The target is xanthine phosphoribosyltransferase from Bacillota, an enzyme of purine salvage.

Target sequence: MERLKERILRDGRVKEGNIIKVDSFLNHQIDIALLNEIGREFKRLFDGEKITKILTIEASGIAIACITAQYFHVPVVFAKKAASQNIDGDVYTSAIMSFTHGNEYTAILEKRFLTPEDRVLILDDFLATGKAQLGMLDIAGQAGASVAGIGIVIEKGFQGGGDKLRAAGYNLQSLAIIDGMENCTIRFRD

The starting design is a minibinder of 63 residues: QESARERRIKELEKDLKRAERILKGLESSKKTDDSSEFHKKLLKINITALRRVLDRLYAKAAQ

The predicted pose of the binder on its target:
Amino acid sequence: MERLKERILRDGRVKEGNIIKVDSFLNHQIDIALLNEIGREFKRLFDGEKITKILTIEASGIAIACITAQYFHVPVVFAKKAASQNIDGDVYTSAIMSFTHGNEYTAILEKRFLTPEDRVLILDDFLATGKAQLGMLDIAGQAGASVAGIGIVIEKGFQGGGDKLRAAGYNLQSLAIIDGMENCTIRFRD
Amino acid sequence: QESARERRIKELEKDLKRAERILKGLESSKKTDDSSEFHKKLLKINITALRRVLDRLYAKAAQ
Repeated sequence: MERLKERILRDGRVKEGNIIKVDSFLNHQIDIALLNEIGREFKRLFDGEKITKILTIEASGIAIACITAQYFHVPVVFAKKAASQNIDGDVYTSAIMSFTHGNEYTAILEKRFLTPEDRVLILDDFLATGKAQLGMLDIAGQAGASVAGIGIVIEKGFQGGGDKLRAAGYNLQSLAIIDGMENCTIRFRD
Repeated sequence: QESARERRIKELEKDLKRAERILKGLESSKKTDDSSEFHKKLLKINITALRRVLDRLYAKAAQ
């Protein structure tokens, strides 16, 4: 998506440690006109799928999911992040793990909002190692729901999560794939 | 002329076979790092989902 790549080059801020800040337009302050273009692009990419629901995770994915849901005419459900206490009701859970810190959080979703009859589109702002995406896939699997695809606004291609998702057979569509950030220069895949 | 259901079954069977082949390779490699375990978990989740969808489609085709 060329408009997104241009915006990342213009207003994105490259930081030490292979970090790109997009907080001025995507995940803290939100440019709604850009989000509408993103939602239309996801509609185009997944239009052949019979989606019943959009699944995301709090917090930054919710805005993207809501804008995109207008084009599909389906509800949005999002997993909540919990420290593993005060889990009320009948929920699906997925522990999100790190290599160095153990369980970073537990993703939870009430079972009444995701059923075997659902066919979900998973949306999120970033894909890096793919841990958040694995959590949402695990929850969908527990529910017996099918996954029509995974839509990502920005993929950090050099972190490998996207490559593993594609190799596992998922319909992953990323609007921008960054393959490198050497010398504060962003290199997009294409 | 092939029905839409038959085409979808063939596509999903191909996807399942590919995912099973990749998982078998990963399980044989003796790698036990977190990246390899993450990849195996992704494949196991997708294989289970593909089998479930295929079972529904096979049941409908038998009606």

The site spans two helical stretches of the target, Lys131 to Gln142 and Lys164 to Ala168, along with Arg119 on a strand and loop residues including Pro116, Glu117, Gly144 and Tyr170. All structures and binding outcomes described here are computed predictions, and none has been measured. The starting design cannot be placed on the target with confidence.

## Variant 1

The edit V53S, in the binder's second helix, is predicted to be strongly beneficial. The binder now adopts a defined pose, yet its Ser53 makes no lasting contact with the target, so direct contacts do not explain the gain. Removing a hydrophobic valine may disfavor competing arrangements. The edit is carried forward.

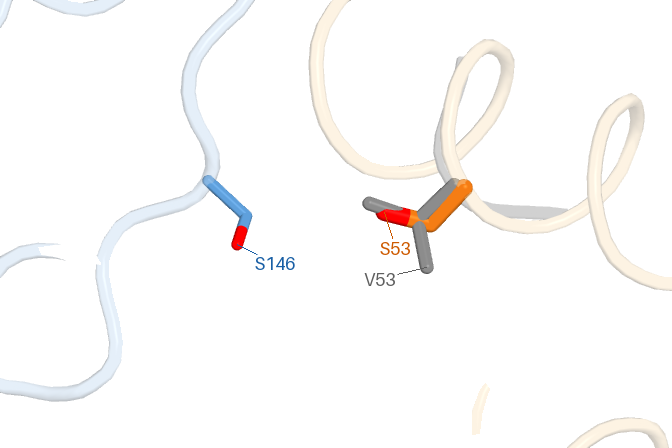
V53S near target Ser146, with the old side chain in gray, the new one in orange and the target in blue. Dashes in these pictures mark polar contacts in a single prediction; the discussion ignores those that don't recur across predictions.

## Variant 2

Together, K41E and L42E are predicted to be strongly deleterious. In the best design so far, both second-helix residues lie against target Leu134, and binder Leu42 also meets target Lys164, Leu165 and Tyr170. With two glutamates the pose becomes uncertain, plausibly because negative charges are costly to bury against this largely nonpolar patch. Neither edit is kept.

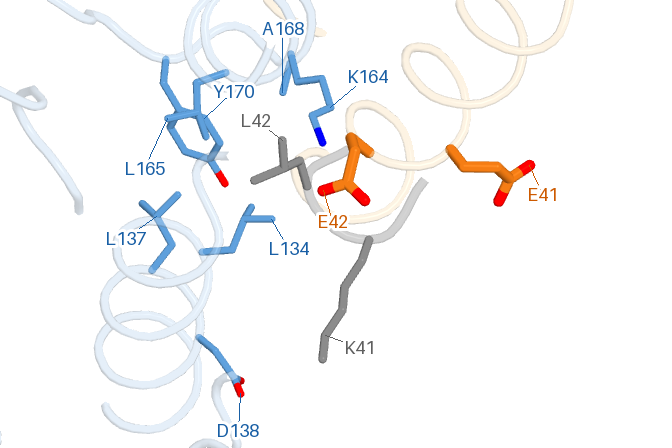
K41E and L42E with target Leu134, Asp138, Lys164, Leu165 and Tyr170.

## Variant 3

The second-helix edits I45V, N46M and R56Y are predicted to be deleterious. The smaller Val45 still touches target Leu137 and Asp138 and adds Leu134. Binder Met46 trades the asparagine's hydrogen bonds for packing along target Ala168 to Tyr170, while binder Tyr56 hydrogen-bonds to target Glu117. These reasonable-looking contacts leave the cause unclear, and the set is discarded.

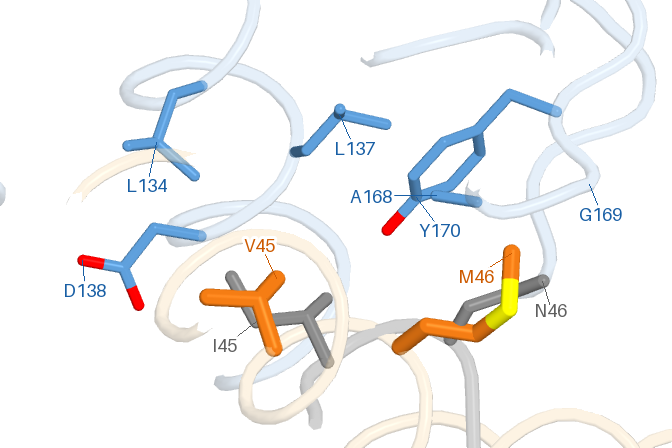
I45V and N46M with target Leu134, Leu137, Asp138 and Ala168 to Tyr170.

## Variant 4

For F38I, K41R and I45N, the predicted effect is strongly deleterious. Binder Phe38, on the second helix, normally rests against target Gly130, Lys131, Leu134 and Lys164, and binder Ile45 covers target Leu137. The variant has no reliable placement. Losing the ring or making position 45 polar could each weaken the hydrophobic face, though neither is separated from the arginine edit.

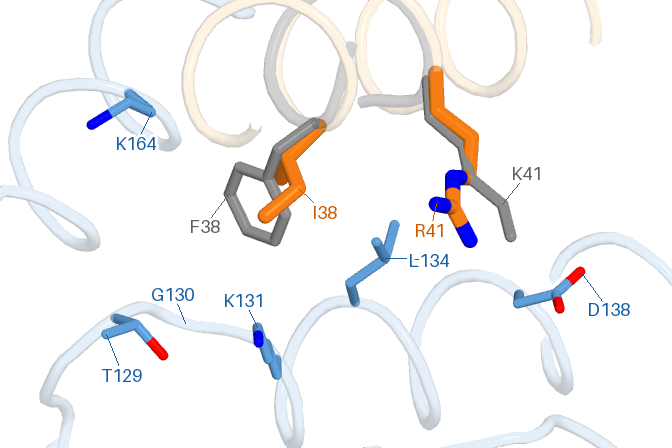
F38I and K41R, laid onto the earlier design's pose, with target Gly130, Lys131, Leu134, Asp138 and Lys164.

## Variant 5

Pairing F38M with L42Y is predicted to be strongly deleterious. Both original residues pack around target Leu134 and Lys164, and without them the binder finds no settled position. Flexible methionine may be a poor substitute for a flat ring, and tyrosine may be too bulky for the leucine's space.

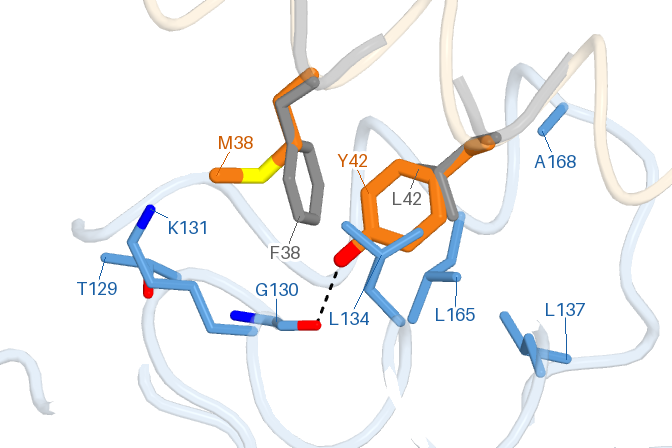
F38M and L42Y with target Lys131, Leu134, Leu137, Leu165 and Ala168.

## Variant 6

The combination of L43A, I45M and N46A is predicted to be strongly deleterious. In the best design so far, binder Leu43 and Asn46 engage target Ala168, through packing and a hydrogen bond respectively. Alanine offers little of either, and methionine changes the shape presented to target Leu137. Any of these changes could explain why the pose is lost.

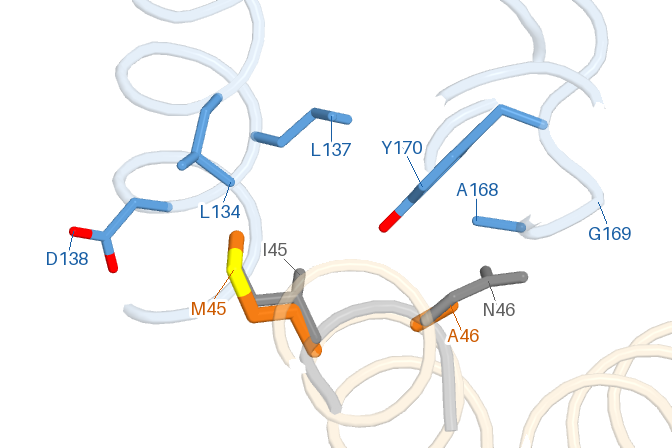
I45M and N46A with target Leu137, Asp138, Ala168 and Tyr170.

## Variant 7

With F38N, I45V and N46Y, the prediction is strongly deleterious, and no dependable pose remains. A small polar amide replaces the ring beside target Leu134, the side chain over target Leu137 shortens, and a bulky ring replaces the asparagine beside target Tyr170. Lost hydrophobic packing is a likely contributor, but crowding is also possible.

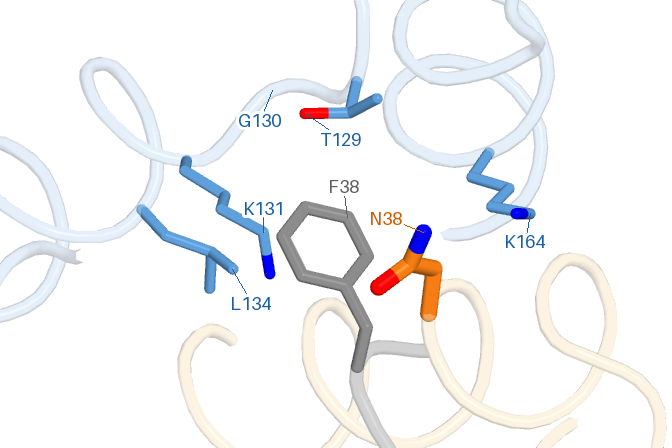
F38N with target Thr129, Gly130, Lys131, Leu134 and Lys164.

## Variant 8

E11Q and K41R are jointly predicted to be beneficial. Position 11, on the binder's first helix, has no consistent target contact before or after. Binder Arg41 keeps the packing against target Leu134 and adds a salt bridge to Asp138, while binder Asp34 comes to touch target Phe99. Arginine's longer reach offers a plausible explanation, although it is not tested alone. Both edits join V53S in the best design so far.

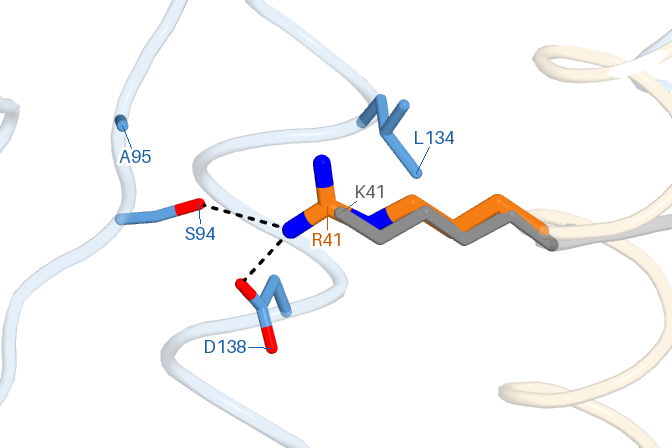
K41R with target Ser94, Ala95, Leu134 and Asp138.

## Variant 9

The edits D34Y, H39I and R52Y are predicted to be strongly deleterious. The original residues, spread along the second helix, touch target Phe99, Lys164 and Gly144 respectively, whereas the variant cannot be positioned reliably. A rigid ring may fit poorly where arginine lies along the target's loop, but the contacts do not identify the responsible edit.

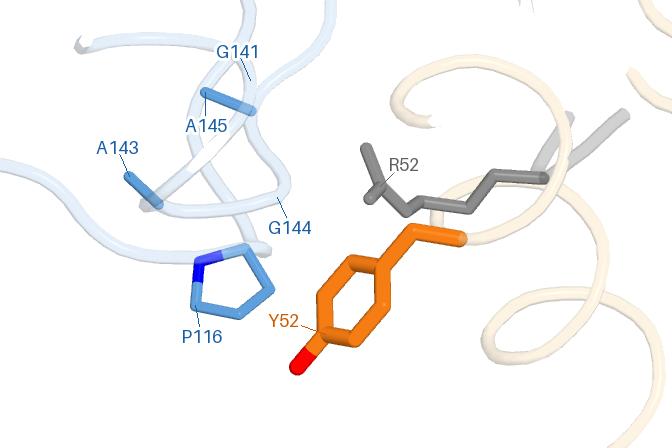
R52Y with target Pro116, Gly141 and Ala143 to Ala145.

## Variant 10

F38S with the reversion R41K is predicted to be strongly deleterious, leaving the pose undefined. Serine cannot cover the surface around target Leu134 as phenylalanine does, and the arginine that pairs with target Asp138 is gone. Because binder Lys41 supports a defined pose in variant 1, the missing ring is the likelier cause.

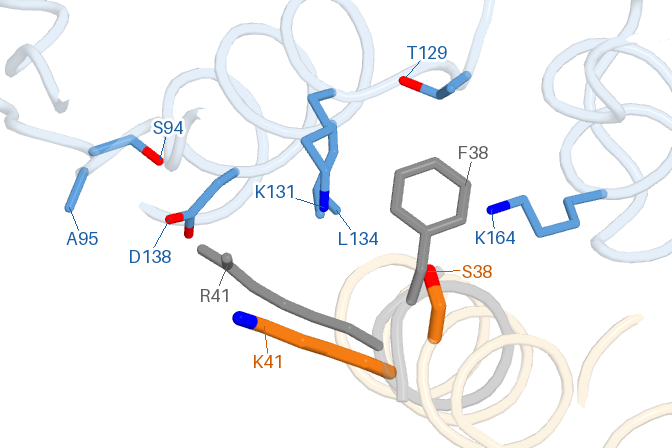
F38S and R41K with target Lys131, Leu134, Asp138 and Lys164.

## Variant 11

Taken together, D34E, F38V and L43F are predicted to be strongly deleterious. A pose survives, in which binder Val38 reaches only target Leu134, giving up Gly130, Lys131 and Lys164. Backbone hydrogen bonds linking binder Leu42 and Asn46 with target Tyr170 also disappear. Binder Glu34 gains a salt bridge to target Lys131, and binder Phe43 spreads onto target Ala167, but these additions apparently do not compensate.

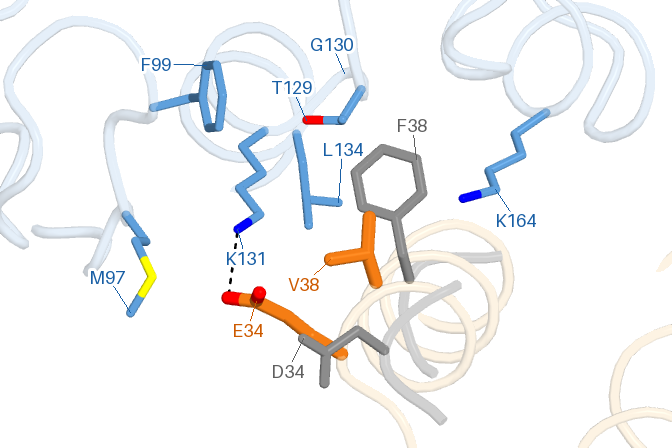
F38V and D34E with target Phe99, Gly130, Lys131, Leu134 and Lys164.

## Variant 12

The pair D34E and F38Y is predicted to be strongly deleterious. Although both edits are conservative, the binder no longer has a clear placement. Tyrosine's hydroxyl may be hard to accommodate where phenylalanine meets target Gly130 and Lys131, though the longer acid near target Phe99 could also contribute. Variant 8 remains the best design so far.

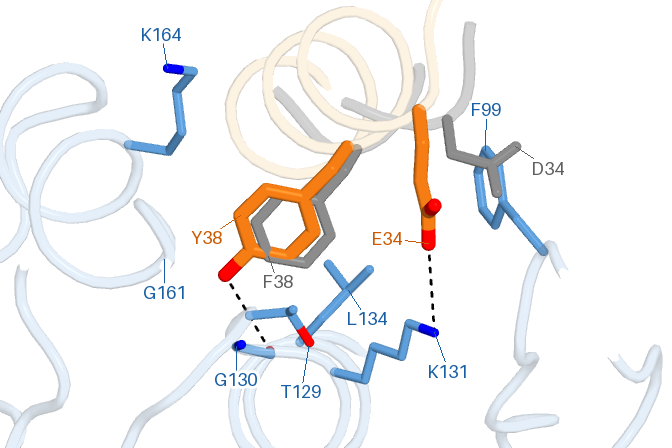
F38Y and D34E with target Phe99, Gly130, Lys131, Leu134 and Lys164.

## Variant 13

Combining H39I and R56Y is predicted to be beneficial. Binder Ile39 keeps the histidine's contact with target Lys164 and extends over Ala167 and Ala168, whose methyl groups suit a nonpolar partner. Binder Tyr56 exchanges a hydrogen bond to the backbone of target Gly144 for packing against Pro116 and Glu117 and a hydrogen bond to the latter. Binder Leu12 also reaches target Ser146, while binder Arg41 loses its salt bridge.

Both edits are kept. Each also appears in a variant predicted to be deleterious, which shows why a group's outcome cannot be assigned to every member.

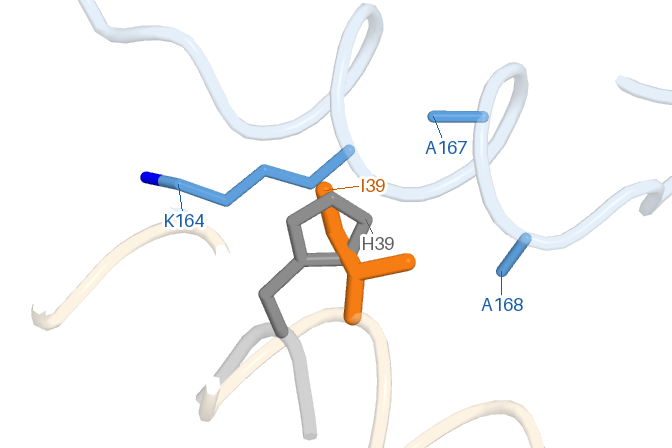
H39I with target Lys164, Ala167 and Ala168.

## Variant 14

For D15E, N46M and A49T, the predicted effect is beneficial. On the first helix, the longer Glu15 forms a salt bridge with target Arg119, which aspartate only grazes. Binder Met46 extends the packing from target Tyr170 to Gly169, and binder Thr49 sits against target Gly141 as alanine does. Better charge pairing or fuller coverage of these glycines may account for the gain. All three edits are carried forward.

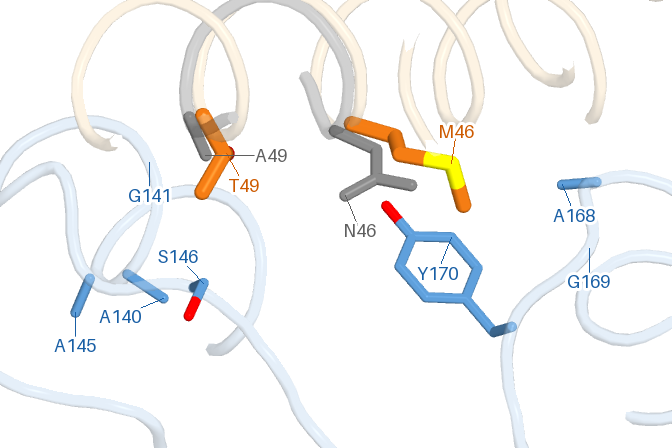
A49T and N46M with target Gly141, Gly169 and Tyr170.

## Variant 15

The first-helix edits A4P, R8L and I22K are predicted to be beneficial. Binder Leu8 retains contact with target Arg119, presumably without the repulsion between two arginines. Binder Lys22 hydrogen-bonds to the backbone of target Ala167, which an isoleucine side chain cannot do. Position 4 has no persistent target contact either way, and the salt bridge from binder Glu15 is lost. The edits are kept, with their individual shares unresolved.

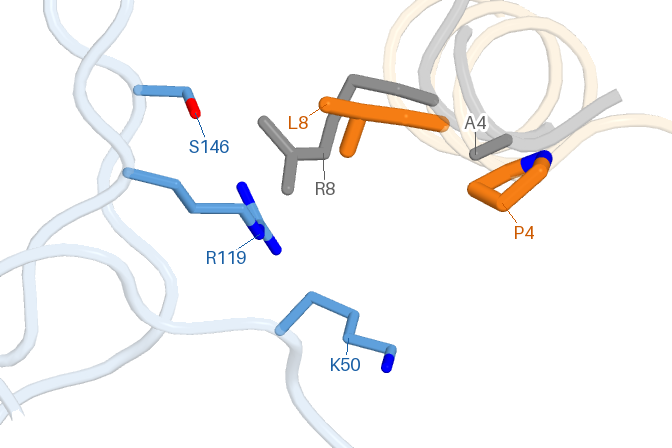
R8L and A4P with target Lys50, Arg119 and Ser146.

## The final design and the target's preferences

Variant 15 is the best design overall and is predicted to be a large improvement on the start, with a confidently modelled interface. It carries A4P, R8L, E11Q, D15E, I22K, H39I, K41R, N46M, A49T, V53S and R56Y.

Final sequence: QESPRERLIKQLEKELKRAERKLKGLESSKKTDDSSEFIKRLLKIMITTLRRSLDYLYAKAAQ

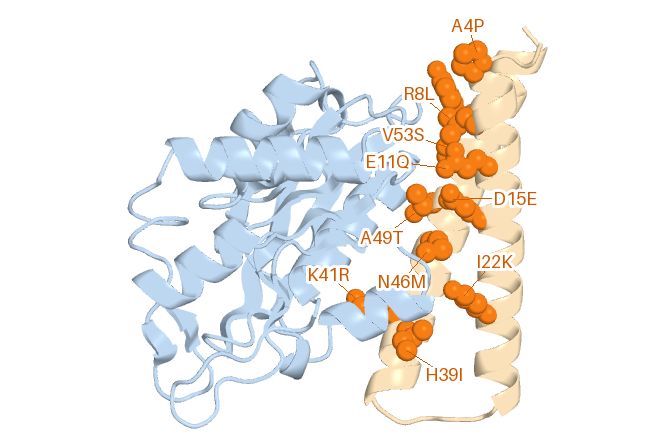
The final complex, with the target in pale blue, the binder in pale orange and side chains that differ from the start as orange spheres.

The predictions favor a hydrophobic face on the binder's second helix, with Phe38, Leu42 and Ile45 gathered around target Leu134. Phenylalanine appears particularly suited to position 38: every variant replacing it is predicted to be strongly deleterious, although each includes other edits. Beside this core, the binder's nonpolar Ile39, Leu43 and Met46 cover target Ala167 to Tyr170.

Around the edge, the favored binder has arginine at 41 against target Leu134, a compact residue at 49 over target Gly141, arginine at 52 along target Gly144, and tyrosine at 56 against target Pro116 and Glu117. Its first helix offers an uncharged Leu8 to target Arg119 and a hydrogen-bond donor, Lys22, to target Ala167. Serine is favored over valine at binder position 53 despite lacking a stable contact.

The predictions argue against putting charged or polar side chains in the core, or making its residues markedly smaller or bulkier. Peripheral salt bridges seem less important than this packing, since those from binder Glu15 and Arg41 both disappear as predicted binding improves.